Q: The target is a DUF2283 domain-containing protein: MEIKYAKDIDILNIELEPGNFEYSEELAEGIILDIGHDGEILSIEIFDVSKRLEEEVTQKIAQKYLAPA

The starting binder is this nanobody: QVQLVESGGGLVQAGGSLRLSCAASGFVFSYAIMGWYRQAPGKQRELVAAITGDGVTVYGDSVKGRFTISRGNAKNTVYLQMNSLSVEDTAVYYCARAKVGSGGGLFDEDNAYWGQGTQVTVSS

This is the structural model for those sequences.
Amino acid sequence: MEIKYAKDIDILNIELEPGNFEYSEELAEGIILDIGHDGEILSIEIFDVSKRLEEEVTQKIAQKYLAPA
Amino acid sequence: QVQLVESGGGLVQAGGSLRLSCAASGFVFSYAIMGWYRQAPGKQRELVAAITGDGVTVYGDSVKGRFTISRGNAKNTVYLQMNSLSVEDTAVYYCARAKVGSGGGLFDEDNAYWGQGTQVTVSS
């Protein structure tokens, strides 16, 4: 499992497992699941992270998971 | 099922313009990071341009000021306007859906889904 946060575009990406991407599904507004051919969840993308969480929590995520530029 | 279909490639004279389109389906387009890559014969694939769902753009150094990426979310389509073309722009152009990941920068090439490509040929 690999977690990356892109602060400049405010996207958190959680890679759960490798697989063959088939389609994506919106679980909730701005929360996207990427689904593999076998029905497995490959990844979760969370958009507008700073608008969903307290500023302190977002800063902790950024400190730990910031994606390289 | 995810699909990316490029169109608009062809033969154009140096100094000319061309507009590429990429029709997308099978994913939530409005949130996706979309981009254009190109590969010339004998060269590695290189980033041309990328655009986020919110319209943040990035360009490769060799195309800045000449190319413009845009998206029409209502049409699930990403575009590349190519102006002031030269023979060095000759390549197969690929549409891509990408994610933020471990590959660095805005685009993670290792986790991208690629279209079949469209040929652009610039004659002098």
């Amino acid at each position: 499992m690999e977690i990356k946060y892109a602060k400049d575009i405010d996207i958190l990406n959680i890679e759960l497992e490798p697989g063959n991407f088939e389609y994506s599904e919106e679980l909730a507004e701005g929360i996207i699941l990427d689904i593999g051919h076998d029905g497995e969840i490959l990844s979760i993308e969370i958009f507008d992270v700073s608008k969903r969480l307290e500023e302190e929590v977002t800063q902790k995520i950024a400190q730990k998971y910031l994606a390289p530029a | 099922q995810v699909q990316l279909v490029e169109s608009g490639g062809g033969l154009v004279q140096a100094g000319g313009s061309l507009r590429l389109s990429c029709a997308a389906s099978g994913f939530v387009f409005s949130y996706a990071i979309m981009g254009w890559y190109r590969q010339a014969p004998g060269k590695q694939r290189e980033l041309v341009a990328a655009i986020t769902g919110d319209g943040v753009t990035v360009y490769g150094d060799s195309v800045k000021g000449r190319f413009t990426i845009s998206r029409g979310n209502a049409k699930n389509t990403v575009y590349l306007q190519m102006n002031s073309l030269s023979v060095e722009d000759t390549a197969v152009y690929y549409c891509a859906r990408a994610k933020v990941g471990s590959g660095g920068g805005l685009f993670d090439e290792d986790n991208a889904y690629w279209g079949q490509g469209t040929q652009v040929t610039v004659s002098s």

Where do they meet?

A: Mostly along target strands, where hydrophobic I11, I32 and F47 lie among acidic E15, D34 and E45, with I9 and F21 in adjoining loops. Numbering runs sequentially along each chain, without an antibody scheme. All structures here are modeled, so every effect on binding is a prediction rather than a measurement.

Q: Each step mutates the parent, the best binder so far. What do V56->W in CDR2 and V100->E in CDR3 do?

A: They are expected to hurt. In the parent, V56 rests on target I9, and V100 on target A6 and I11. The variant cannot be placed reliably. A charge may suit that nonpolar patch poorly, though tryptophan's bulk could also matter.

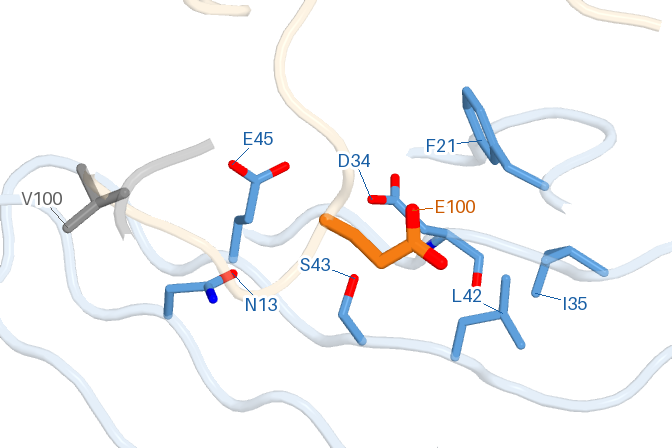
V100->E laid onto the parent's pose near target N13, D34 and E45, with the old side chain gray, the new one orange and target residues blue. Each close-up shows one of several predicted models, with close polar atoms joined by dashes; the description keeps to bonds found in a majority of the models.

Q: What about G26->K and I33->K in CDR1?

A: This is expected to be a weaker binder. G26 hydrogen-bonds backbone to backbone with target S24, and I33 lies against target I11. No dependable pose emerges, so a mismatch between lysine and that isoleucine is only an inference.

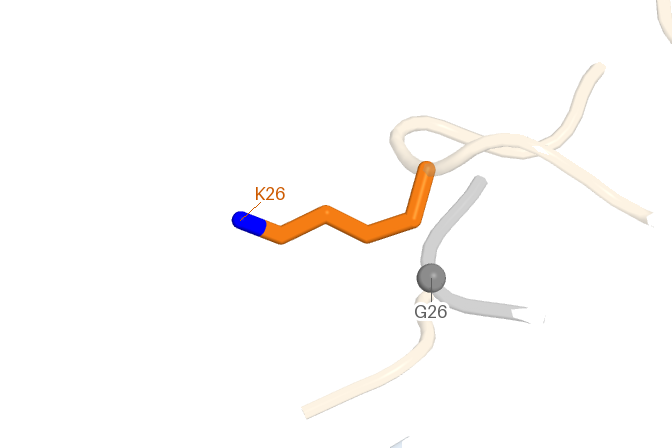
G26->K laid onto the parent's pose, with no target residue near enough to draw.

Q: And G101->D with G104->L in CDR3?

A: The pair is expected to hurt. G101 grazes target K4 and A67, and G104 grazes target P68 and A69. The variant's placement is uncertain; perhaps the loop needs glycine's flexibility.

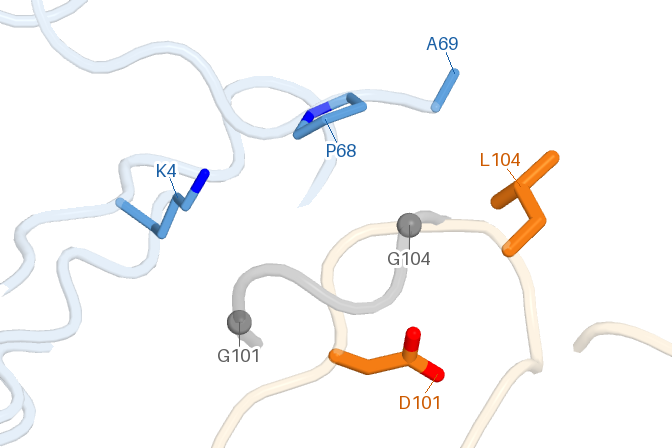
G101->D and G104->L over the parent's pose, with target K4, P68 and A69.

Q: How do V28->T in CDR1 and S102->R in CDR3 fare?

A: Weaker binding is expected. V28 nestles against target E25, E26 and I32, while S102 only brushes target K4. Threonine puts a hydroxyl where valine has a methyl, possibly spoiling that fit, but the new contacts are unresolved.

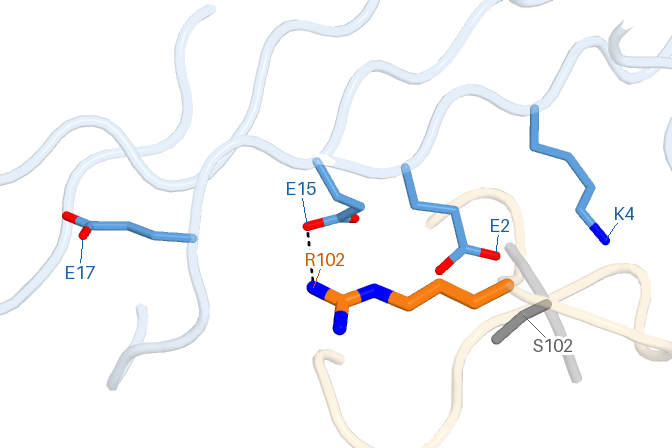
S102->R with target E2, K4, E15 and E17.

Q: What happens with S102->D and G105->L in CDR3?

A: Binding is expected to stay about the same, so the parent stays. D102 turns a glancing contact with target K4 into a salt bridge. However, L105 loses glycine's faint contact with target P68 and A69, and binder V28 leaves target E26. These effects may cancel.

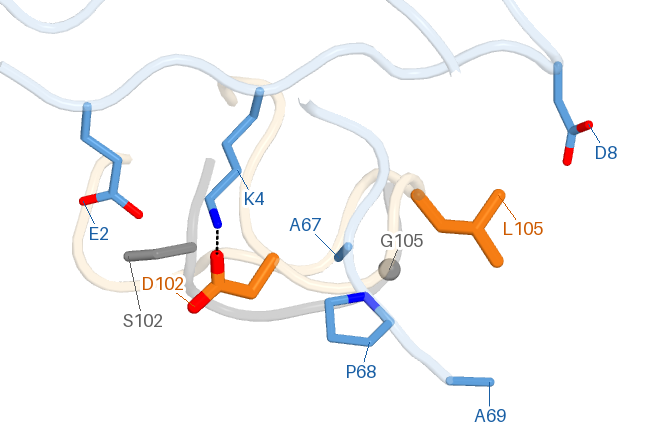
S102->D and G105->L with target K4, P68 and A69.

Q: And G104->M with G105->I in the same loop?

A: They are expected to hurt. Both glycines skim target P68 and A69, and the variant has no trustworthy pose. Such light contacts explain little, although adjacent bulky residues might restrict the loop.

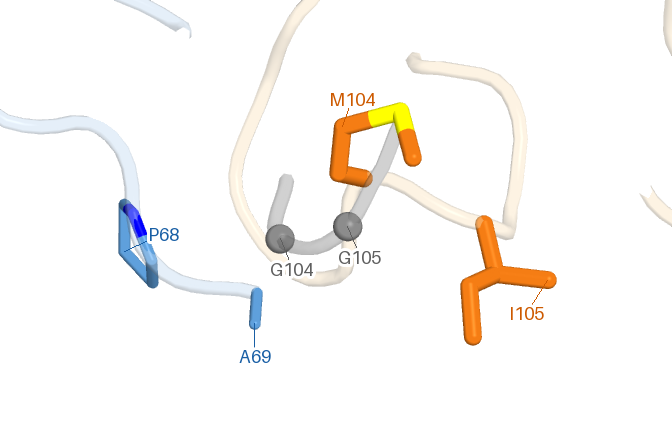
G104->M and G105->I over the parent's pose, beside target P68 and A69.

Q: What of T52->S in CDR2 and R97->W in CDR3?

A: The result is expected to be a weaker binder. T52 touches target I9, and R97 forms salt bridges with target D34 and E45. The new arrangement is unclear, but tryptophan cannot supply that charge, and serine offers less packing surface.

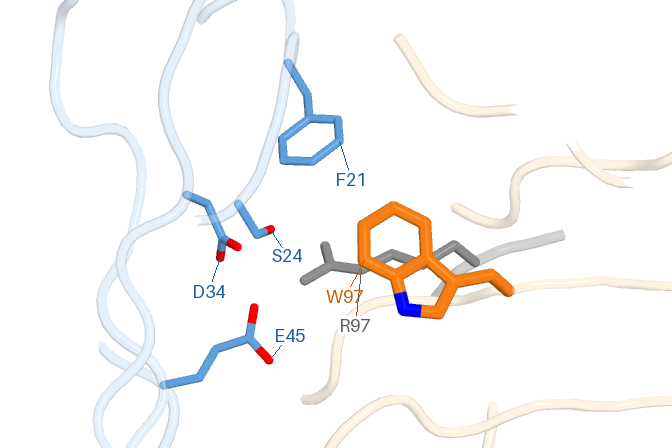
R97->W with target F21, D34 and E45.

Q: How about F27->Y and Y31->H in CDR1?

A: Together they are expected to hurt. F27 hardly reaches target F21 and S24, whereas Y31 covers target G30, I32 and F47 and hydrogen-bonds to the G30 backbone. Smaller, more polar histidine may cover this patch poorly, though no reliable pose confirms it.

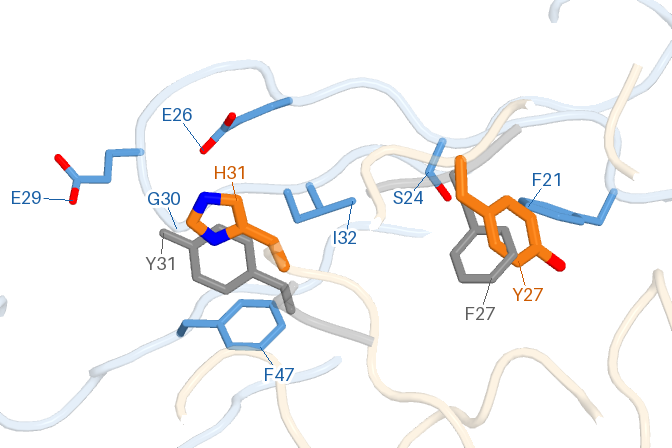
F27->Y and Y31->H with target F21, G30, I32 and F47.

Q: What do A98->L and N111->R in CDR3 give?

A: They are expected to help, and this variant becomes the parent. N111 scarcely meets target E15, but R111 lies along it and forms salt bridges with target E2 and E15. Neither residue at 98 holds a steady target contact. Binder K99 gains bonds to target N13 and E45, while L106 leaves target I9. A long cation plausibly suits these acids, though L98 could contribute indirectly.

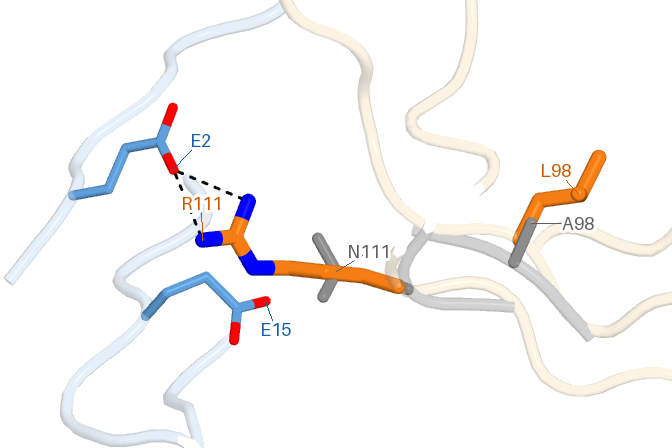
A98->L and N111->R with target E2 and E15.

Q: On that parent, what about G26->D and Y31->F in CDR1?

A: This is expected to be a stronger binder, and both mutations carry forward. D26 keeps the backbone bond to target S24. F31 still covers target G30, I32 and F47 but lacks tyrosine's hydrogen bond. These contacts do not explain the gain.

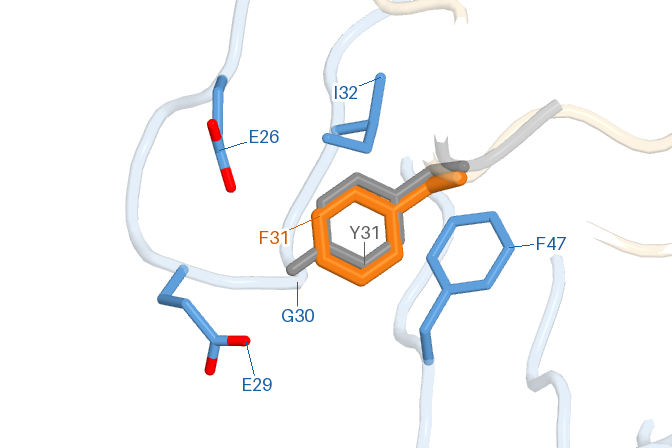
Y31->F with target G30, I32 and F47.

Q: And V56->Y in CDR2 with V100->P in CDR3?

A: They are expected to hurt badly. Y56 presses on target I9, which valine only grazes in this parent. P100 retains target I11 and N13 but loses A6. Proline's rigid backbone may distort the loop, though its effect is not isolated.

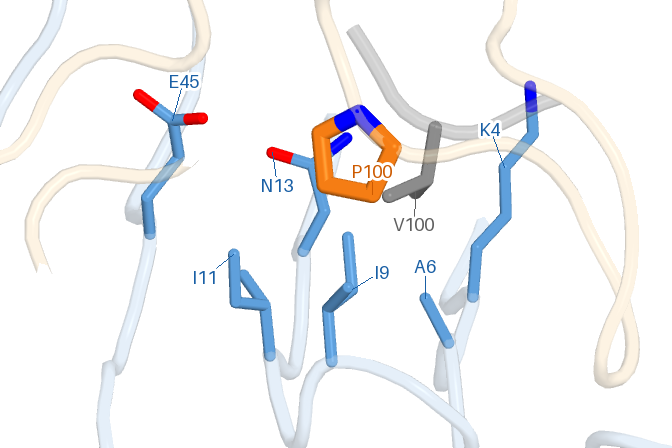
V100->P with target A6, I11 and N13.

Q: What comes of D26->G in CDR1 and G103->D in CDR3?

A: The variant is expected to be a weaker binder. The backbone bond from 26 to target S24 survives, but binder F27 comes off target F21, and D103 loses glycine's slight touch on target P68. Either mutation could be responsible.

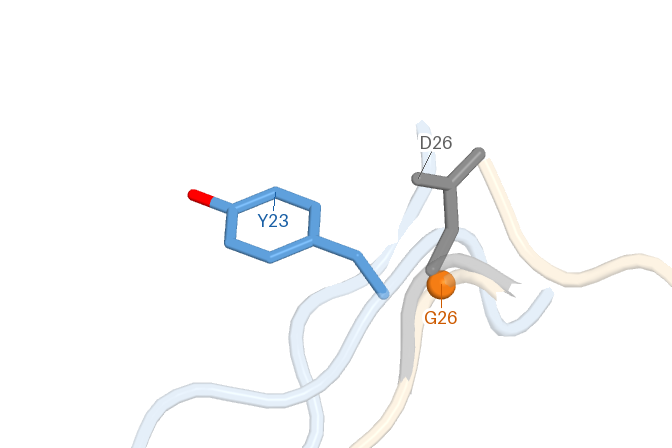
D26->G with target Y23.

Q: How do F31->Y in CDR1 and L106->G in CDR3 fare?

A: They are expected to help, making a new parent. Y31 keeps the ring contacts and regains its bond to target G30. Where L106 merely brushes target A69, G106 bonds backbone to backbone with target P68, perhaps through added flexibility. Binder V100 gains contact with target K4 and a backbone bond to N13. Meanwhile, binder R97 and K99 lose their salt bridges to target E45, and K99 its bond to target N13.

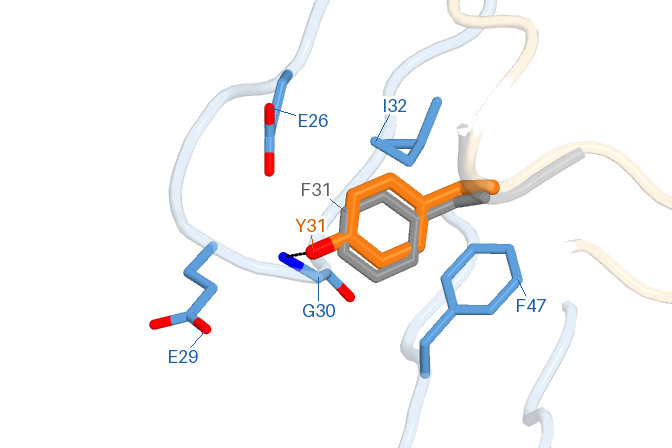
F31->Y with target G30, I32 and F47.

Q: What about I33->R in CDR1 and G101->Y in CDR3?

A: This is expected to be a much weaker binder. Position 33 trades packing on target I11 for a salt bridge to target E45, while 101 remains peripheral. Binder Y31 and K99 gain polar contacts, but T52 and V56 leave target I9, and V100 leaves target K4. The added charge pairs apparently cannot repay the lost packing.

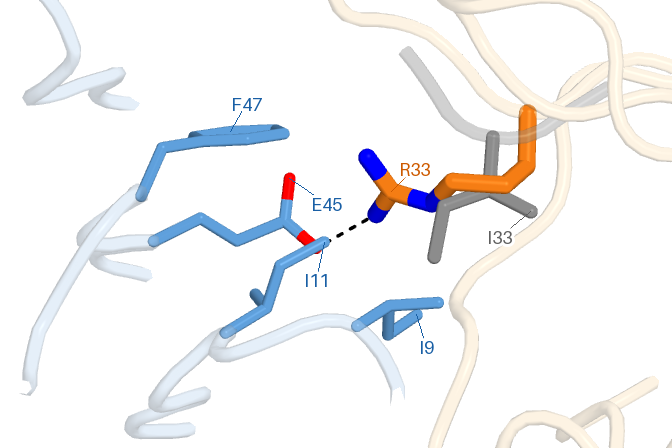
I33->R with target I9, I11, E45 and F47.

Q: And Y31->F in CDR1 with Y113->M in CDR3?

A: The combination is expected to hurt greatly. M113 still meets target F21, but F31 shifts from target G30 and F47 toward E26, keeping I32. Despite gains elsewhere, binder V2, D26 and V28 lose their backbone bonds with target E22 and S24. Since F31 appears in an earlier parent, suspicion falls on M113 or the combination.

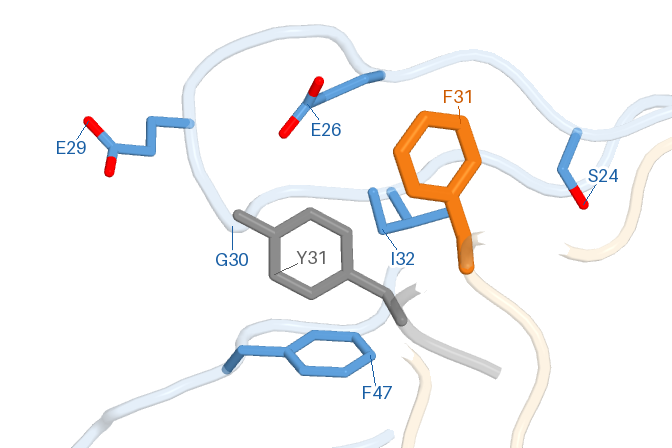
Y31->F with target E26, G30, I32 and F47.

Q: What do D26->G in CDR1 and V100->I in CDR3 do?

A: Weaker binding is expected. G26 keeps the bond to target S24. I100 adds packing against target Y5 and N13 but loses the backbone bond to N13. Binder S102 and G106 also lose hydrogen bonds to target E2 and P68, although other contacts form. The larger side chain may displace the loop, but losing D26 could matter too.

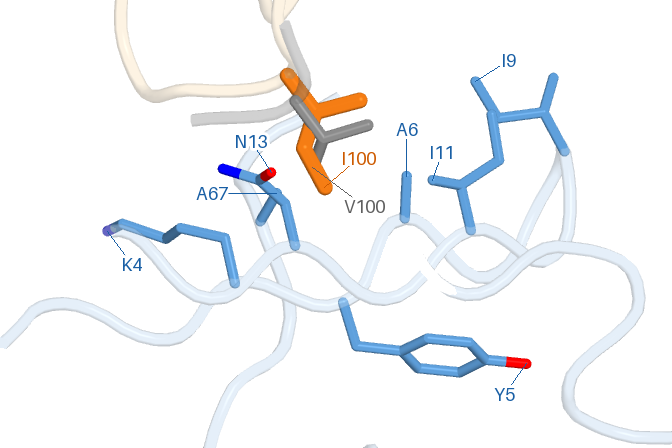
V100->I with target Y5, A6, I11 and N13.

Q: How about V28->K in CDR1 and G106->D in CDR3?

A: That is expected to be a far weaker binder, with no dependable pose. In the parent, V28 fits against target S24, E25 and I32, and G106 bonds to target P68. Larger, charged residues may disrupt either close approach.

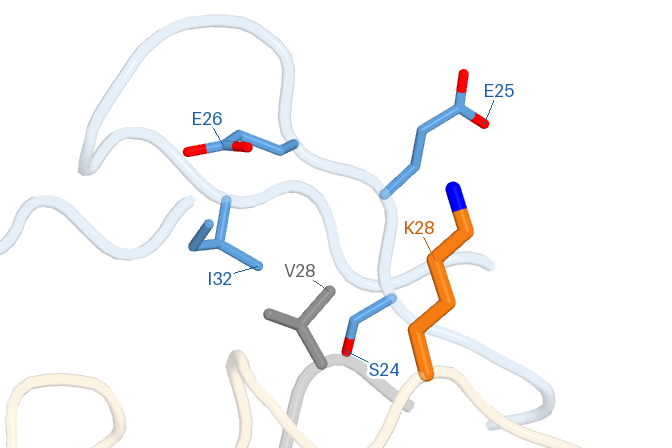
V28->K with target S24, E25, E26 and I32.

Q: Which design comes out best overall?

A: The parent formed by F31->Y and L106->G, which is expected to be a far stronger binder than the start. Its net mutations are G26->D, A98->L, L106->G and N111->R, and its modeled interface is confident.

Its sequence is: QVQLVESGGGLVQAGGSLRLSCAASDFVFSYAIMGWYRQAPGKQRELVAAITGDGVTVYGDSVKGRFTISRGNAKNTVYLQMNSLSVEDTAVYYCARLKVGSGGGGFDEDRAYWGQGTQVTVSS

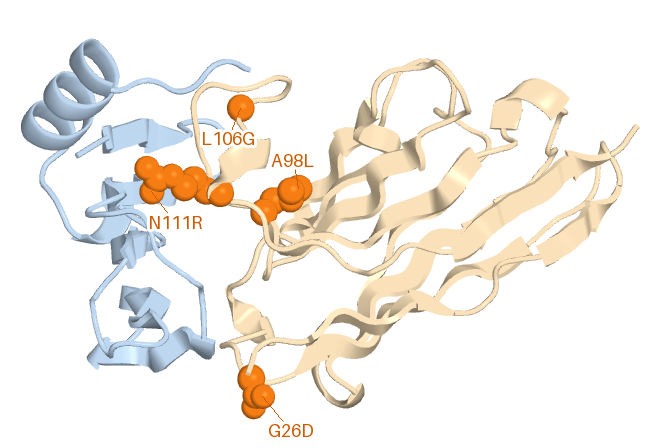
The whole final complex, target pale blue and binder pale orange, with side chains that differ from the start as orange spheres.

Q: What does this target want from a binder?

A: The predictions favor long cations at binder 97, 99 and 111, facing target D34 and E15. They favor compact hydrophobic residues at 28, 33 and 100 against target I32, I11 and A6, with binder T52 and V56 covering target I9. Aromatic rings suit binder 31, over target I32 and F47, and 113, beside target F21. Backbone bonds from binder V2, D26, V28, V100 and G106 complete the interface, with aspartate apparently preferred at 26.

They disfavor charges at the hydrophobic positions, even on this acidic target, along with proline at 100 and most replacements of CDR3 glycines. Because the mutations come in pairs, each single-position preference remains an inference.